The starting design was an 82-residue helical minibinder, modelled against the ribosomal processing cysteine protease Prp from Eubacteriales.

Target sequence: MIDVTVRKDRLTVSGHAMYAPHGQDIVCAGVSSLVRTLIRSIEDLTRDEIEYEVSPGWVDIQYGNLSEKARTLVDSFFVGICLMADEFPEYVRIV

Starting design: QLTYSAVMNAKADQVLARAGAGDPRTRRLVSLIRELGRAGDAGDDEEADRVMRILAEIAKTNPYAQTALDKYAAFHRQRVGT

A model of the two together, with the target as the first chain:
């Protein structure tokens, strides 16, 4: 199970989907792509500064008051995670 | 720019597609989900609480009601910072 939290000043992704064997898990790949796109997009498309930590089975992104552009990117991430949770309810959960 | 209605209407559409619009119980559930989104957009915490209590009762026998409650709560926590 992947647990995703999105708060006003913090975003976390924890766990593993266990949908398929390592290297073949499309659920883990989908969530990872959303996370990496969010981080890179904030860095490349906004002037916001974020702090993040990435380790096996754990992502923690910390931000202050986001610019309108960065808030839009976080909202886009929330939409993407909702699509994943709707499609894979046994593997992705929004907490 | 993402709104409570956008989030909740997407859930309502999923419920209609999976449970079928012909069932009056499904239509009532969908109506309540959309109503919760409107209450969230209006900042009307009393109305949101009223609708959530009705959905919680439905959730005892319908998992779609529970997932709608969970999605609302997750989005609300993002917006109010708690």
């Amino acid at each position: 199970m992947i647990d995703v939290t999105v708060r006003k000043d913090r975003l976390t992704v924890s766990g593993h989907a266990m949908y398929a064997p390592h290297g073949q898990d499309i659920v883990c790949a989908g969530v990872s792509s959303l996370v990496r796109t969010l981080i890179r997009s904030i860095e490349d498309l906004t002037r916001d500064e974020i702090e993040y930590e990435v380790s096996p089975g754990w992502v923690d992104i910390q931000y202050g008051n986001l610019s309108e552009k960065a808030r839009t990117l976080v909202d886009s991430f929330f939409v993407g995670i909702c699509l994943m949770a709707d499609e894979f309810p046994e593997y992705v959960r929004i907490v | 720019q993402l709104t409570y209605s956008a989030v909740m209407n997407a859930k309502a559409d999923q419920v209609l597609a999976r449970a079928g619009a012909g069932d009056p119980r499904t239509r009532r559930l969908v109506s309540l989900i959309r109503e919760l989104g409107r209450a969230g957009d209006a900042g009307d915490d009393e109305e949101a609480d009223r609708v959530m209590r009705i959905l919680a009762e439905i959730a005892k026998t319908n998992p779609y009601a529970q997932t709608a409650l969970d999605k609302y709560a997750a989005f609300h926590r993002q917006r109010v910072g708690t």

Every structure and binding outcome described here came from computation rather than from experiment.

The binder lay against the target with its N-terminal loop and its first and fourth helices. Binder L2, V7, A74 and F75 covered a hydrophobic patch formed by target F78, V79 and I94, while binder K11, Q14, R18 and K71 gathered around target D86. Binder R77, Q78 and R79 reached target V6 to K8, D75 and V95. Each variant was compared with the parent sequence, meaning the best design up to that point.

## Variant 1: Q78L

Binder Q78, in helix 4, rested on target V6 and hydrogen-bonded to target D75 and the backbone of target K8. Against the target, the Q78L variant was predicted to perform far better than the starting design, and it became the parent sequence. Leucine kept the V6 contact and the backbone bond, gave up the bond to D75 and reached target F78. Extending the hydrophobic cover was probably worth more than the polar contact it replaced.

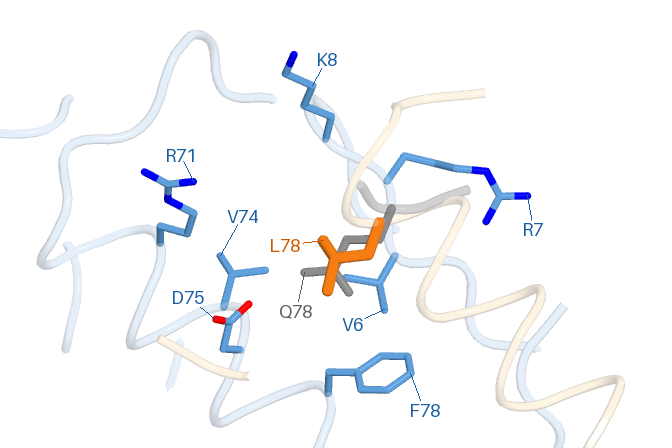
Q78L beside target V6, K8, D75 and F78, with the old side chain gray, the new one orange and the target's residues blue. These views use one predicted model apiece and draw its polar contacts as dashes; the text follows the consensus of the predictions, so the two can differ.

## Variant 2: Q14R

Binder Q14, in helix 1, lay against target D86. Q14R left predicted binding about the same and was not kept. The arginine bonded to the backbone of D86 and formed a salt bridge with target E87, but binder K11 lost its bridge to D86, and binder R18 lost its links to both acids. The new residue seemed mainly to take over its neighbours' work.

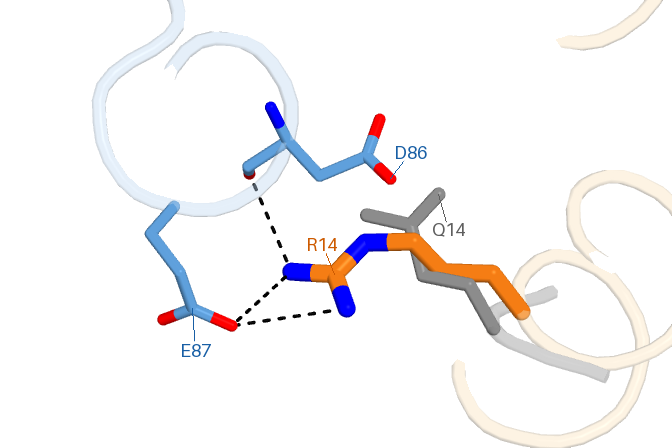
Q14R with target D86 and E87.

## Variant 3: L2I

Binder L2, in the N-terminal loop, touched target D75 and V79 and made a backbone hydrogen bond to D75. In terms of predicted binding, L2I was a step backward from the parent sequence. Isoleucine held on to D75 but lost V79, and a new contact between binder Q1 and target R71 did not compensate. Branching closer to the backbone probably suited this spot less well.

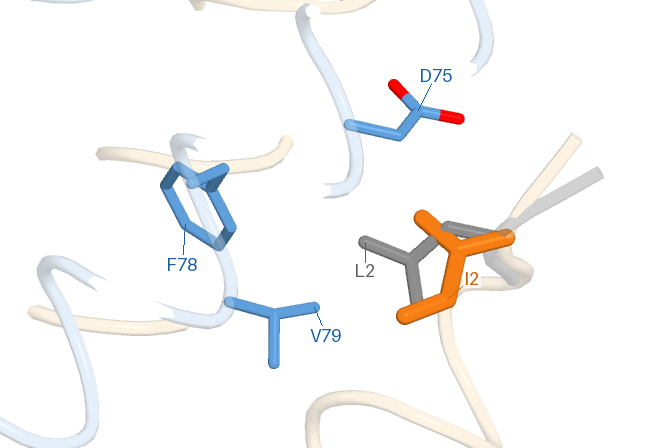
L2I with target D75, F78 and V79.

## Variant 4: L2H/F75R

These edits replaced binder L2, which lay on target D75 and V79, and binder F75, which met target F78 from helix 4. The L2H/F75R variant showed greatly reduced binding in the prediction. The binder could not be placed reliably, so no new contacts could be read. Putting polar or charged groups over the hydrophobic patch was a plausible cause, though the two edits could not be separated.

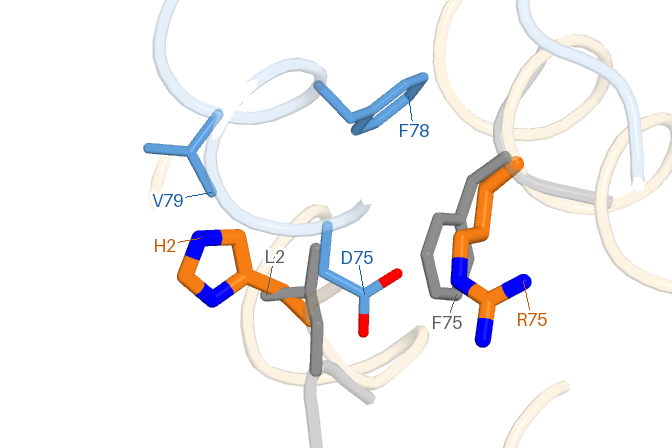
L2H/F75R laid onto the parent's pose, with target D75, F78 and V79.

## Variant 5: L2N

Here the binder's leucine on target D75 and V79 gave way to asparagine, similar in size but polar. Applied to the parent sequence, L2N strongly disfavored modelled binding. The asparagine made no lasting contact with the target, not even through its backbone. This suggested that a nonpolar side chain helped hold the loop where its hydrogen bond could form.

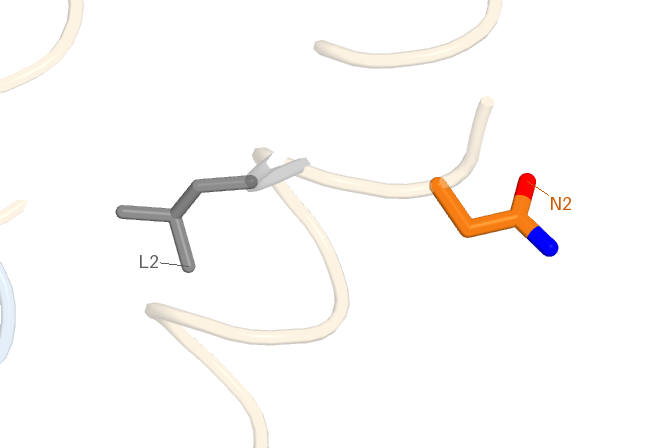
L2N, with the parent binder laid onto the new pose and no target residue near enough to draw.

## Variant 6: K11H/T82D

Binder K11, in helix 1, formed a salt bridge with target D86, while the binder's C-terminal T82 only grazed target R7. Against the target, the K11H/T82D variant was computed to perform better than the parent sequence, and both edits were carried forward alongside Q78L. H11 had no stable partner on the target, whereas D82 formed a salt bridge with R7. The new charge pair may have helped, as may less crowding of positive charge around D86, but neither edit was tested alone.

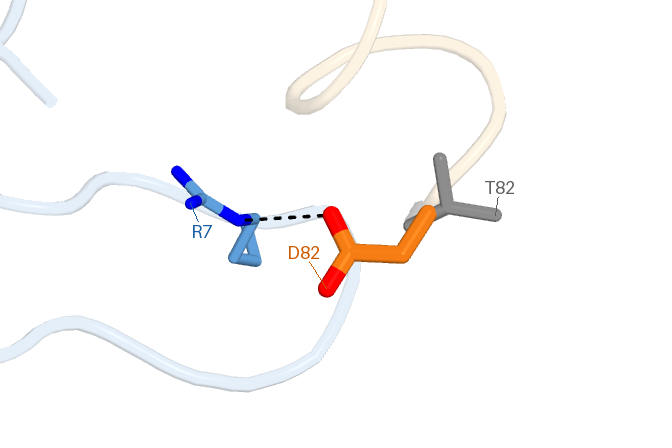
T82D with target R7.

## Variant 7: F75H/R77A

Binder F75 leaned on target F78. Binder R77, in the same helix, ran alongside target R7 despite their like charges and hydrogen-bonded to the backbone of target V95. F75H/R77A was predicted to weaken binding greatly. Histidine still touched F78, and alanine still touched R7 and made a backbone bond with target K8, but the bond to V95 was gone. That loss, a more polar ring on the hydrophobic patch, or both probably outweighed any relief of charge repulsion.

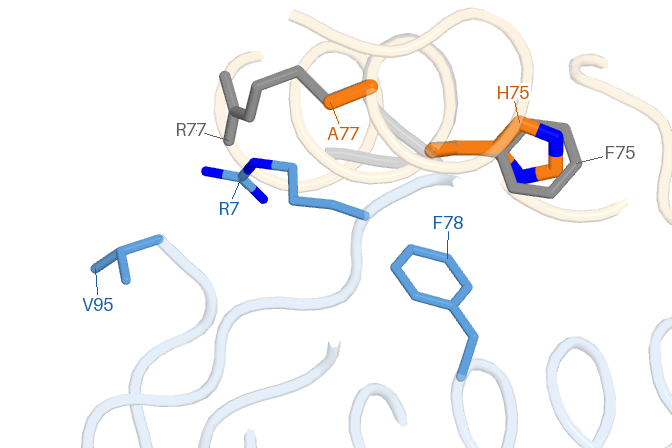
F75H/R77A with target R7, F78 and V95.

## Variant 8: R79E

Binder R79, in helix 4, formed a salt bridge with target D75. In terms of computed binding, R79E was neither a clear gain nor a clear loss, and the parent sequence stood. Glutamate paired with target R71 instead, while binder L2 gained contact with target F78 and binder L78 with target R71. With both charges available nearby, the reversal apparently traded one salt bridge for a comparable one.

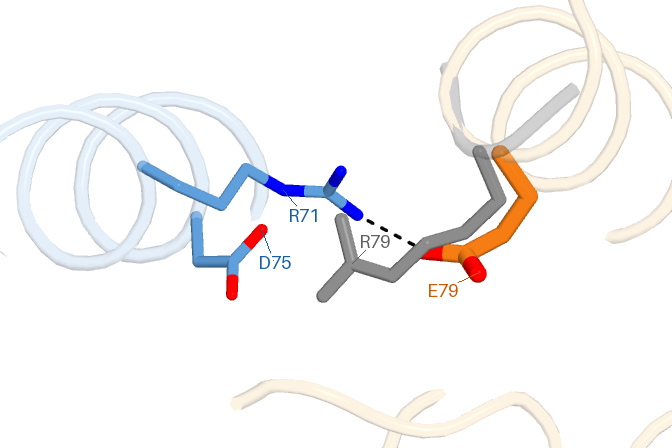
R79E with target R71 and D75.

## Variant 9: Q1T/A74I

The binder's N-terminal Q1 hydrogen-bonded to target T72, and its A74, in helix 4, sat against target F78. The Q1T/A74I variant showed sharply reduced predicted binding. Threonine only brushed target R71 and D75, while isoleucine touched both F78 and target I94. The bulkier residue may have kept the helix from seating closely, although the lost bond to T72 could also have mattered.

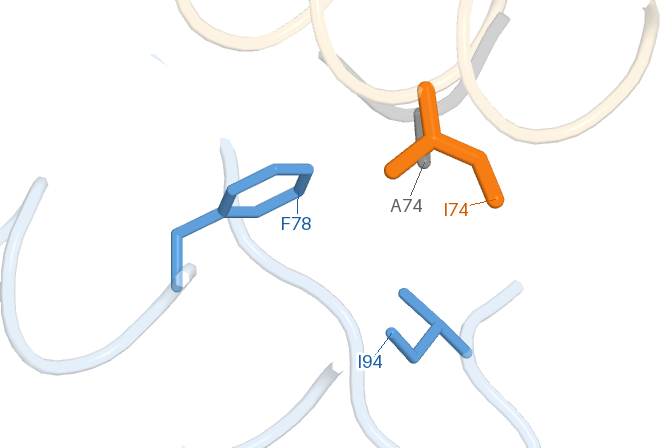
A74I with target F78 and I94.

## Variant 10: L2K/Q14H

Binder L2 lay on target D75 and V79, and binder Q14 on target D86. Applied to the parent sequence, L2K/Q14H disfavored binding in the model. Histidine stayed against D86, but lysine found no stable contact. Elsewhere, binder H11, K71 and F75 gained interactions with target D86, C82 and D75, respectively. Release of the loop, as with L2N, was the likelier cause, though a contribution from Q14H could not be excluded.

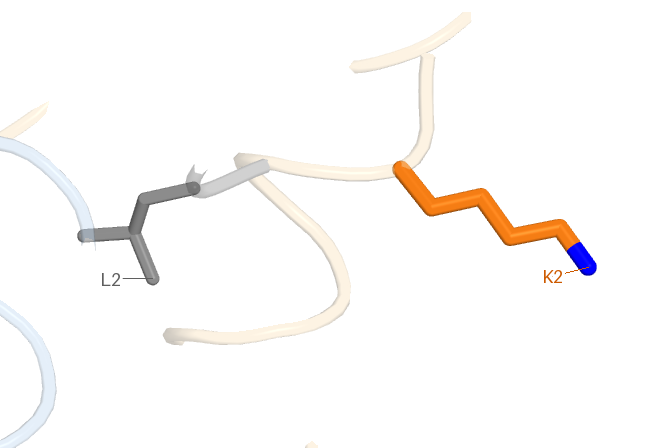
L2K, with the parent binder laid onto the new pose and no target residue near enough to draw.

## Variant 11: Q14R

Binder Q14 still rested on target D86, now in a parent sequence carrying K11H/T82D. Against the target, this Q14R variant was predicted to perform better than its parent, and the edit was carried forward. Arginine lay against D86, bonded to its backbone and formed a salt bridge with its side chain, with no contacts lost elsewhere. The same edit had been neutral while binder K11 paired with D86, so removing that lysine had probably freed the acid for a new partner.

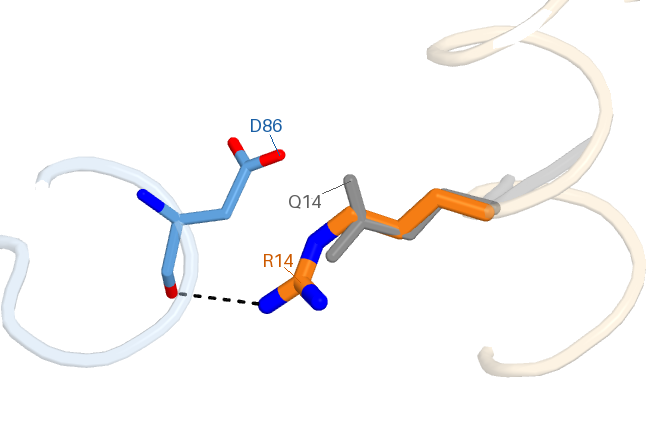
Q14R with target D86.

## Variant 12: A74Y

Binder A74 presented only a methyl group to target F78. A74Y greatly weakened modelled binding. Tyrosine touched target F78, I94 and V95 and hydrogen-bonded to the backbone of I94, so the contacts alone did not explain the loss. Taken with Q1T/A74I, the result suggested that there was little room here and that a large side chain disturbed the fit of helix 4.

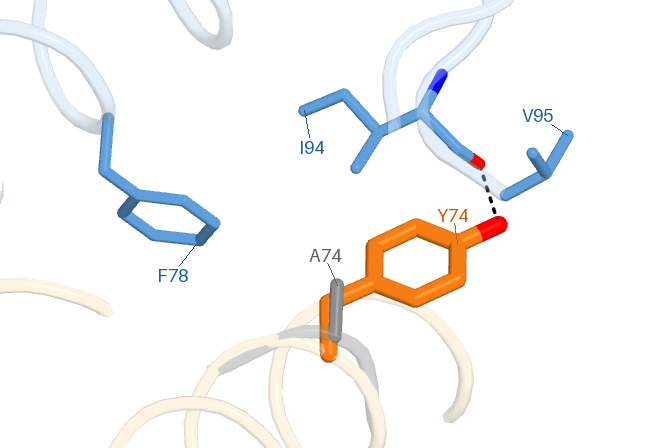
A74Y with target F78, I94 and V95.

## Variant 13: L2F/V7A

Binder L2 touched target D75 and V79, while binder V7, in helix 1, touched target F78. In terms of predicted binding, L2F/V7A was a large step backward from the parent sequence. Phenylalanine kept the leucine's contacts and added F78, but alanine no longer held any contact with the target. The ring may have been too bulky, or the valine's packing too valuable to lose, and the paired edits left this open.

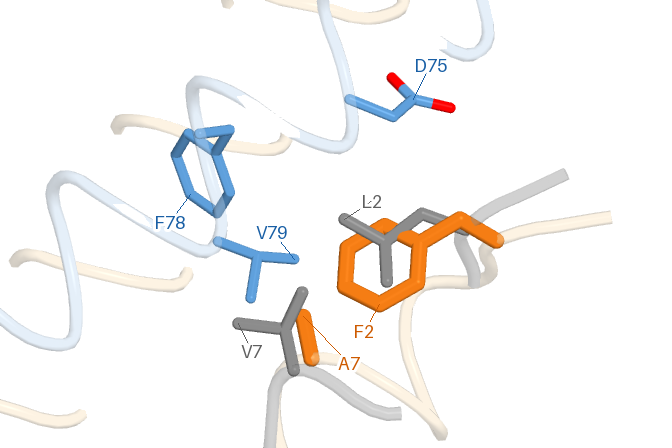
L2F/V7A with target D75, F78 and V79.

## Variant 14: R77Y

Binder R77 lay close to the like-charged target R7 and bonded to the backbone of target V95. The R77Y variant showed reduced binding in the computation. Tyrosine stayed against R7 and made a backbone bond with target K8, but lost the bond to V95. That bond appeared to be worth more than removing the repulsion.

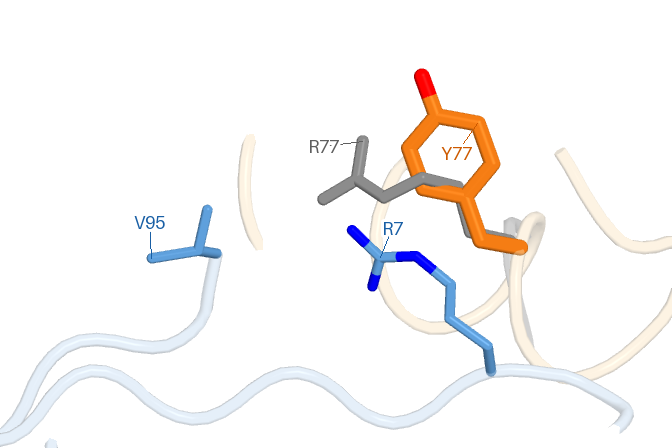
R77Y with target R7 and V95.

## Variant 15: R79E

In the parent sequence that now included Q14R, binder R79 paired with target D75 while sitting near the positive target R71. Applied to this parent, R79E was again roughly neutral for predicted binding and was not kept. Glutamate switched to R71, and binder L2 and L78 again gained contacts with target F78 and R71, respectively. The repeat supported the idea that either charge could find a partner here.

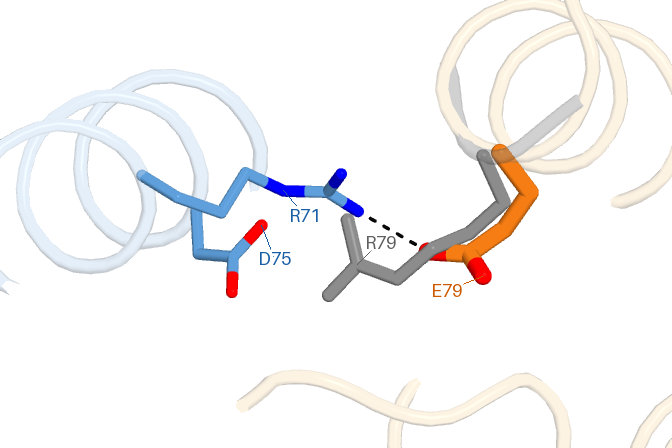
R79E with target R71 and D75.

## Variant 16: R77I

This edit put a branched hydrocarbon in place of binder R77, which touched target R7 and bonded to target V95. Against the target, the R77I variant was predicted to perform worse than the parent sequence. Isoleucine kept only the contact with R7. Alanine, tyrosine and isoleucine had all lost the bond to V95, pointing to arginine's reach and hydrogen-bonding tip as the useful features.

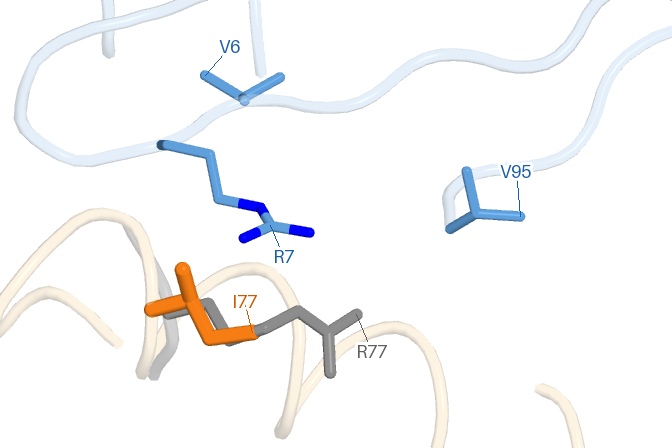
R77I with target V6, R7 and V95.

## The resulting design and the target's preferences

The best design was variant 11, carrying K11H/Q14R/Q78L/T82D. Its predicted binding was far better than that of the starting design, and its interface was modelled with confidence.

Final sequence: QLTYSAVMNAHADRVLARAGAGDPRTRRLVSLIRELGRAGDAGDDEEADRVMRILAEIAKTNPYAQTALDKYAAFHRLRVGD

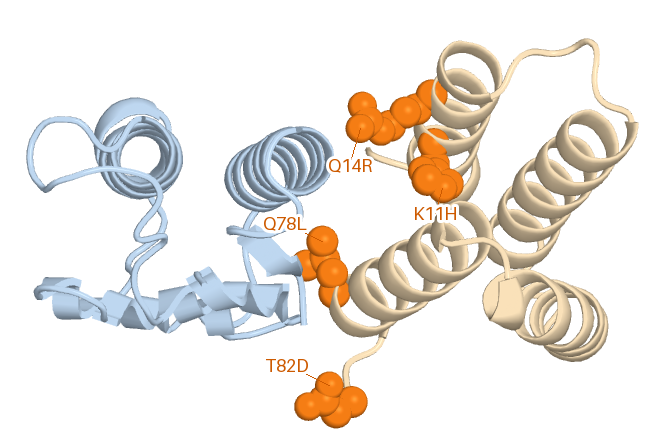
The final complex, with the target pale blue, the binder pale orange and the side chains of K11H/Q14R/Q78L/T82D as orange spheres.

The predictions favored a closely fitted hydrophobic cover over target F78 and its neighbours V6 and V79. On the binder, leucine at position 78 did far better than glutamine, and leucine at position 2 did better than isoleucine or asparagine. Position 74 appeared to need a small side chain. Binder V7 and F75 completed the cover, although they were changed only in paired edits.

Around this core, the predictions favored charged residues with partners of their own. Binder R14 engaged target D86 alongside binder K71, and helped in the background that lacked K11. Binder R77 reached the backbone of target V95, and binder D82, gained together with H11, paired with target R7. Binder position 79 accepted either arginine or glutamate. The changes to avoid in the binder were polar residues at position 2, bulk at position 74, and replacing R77 merely because a like charge lay nearby.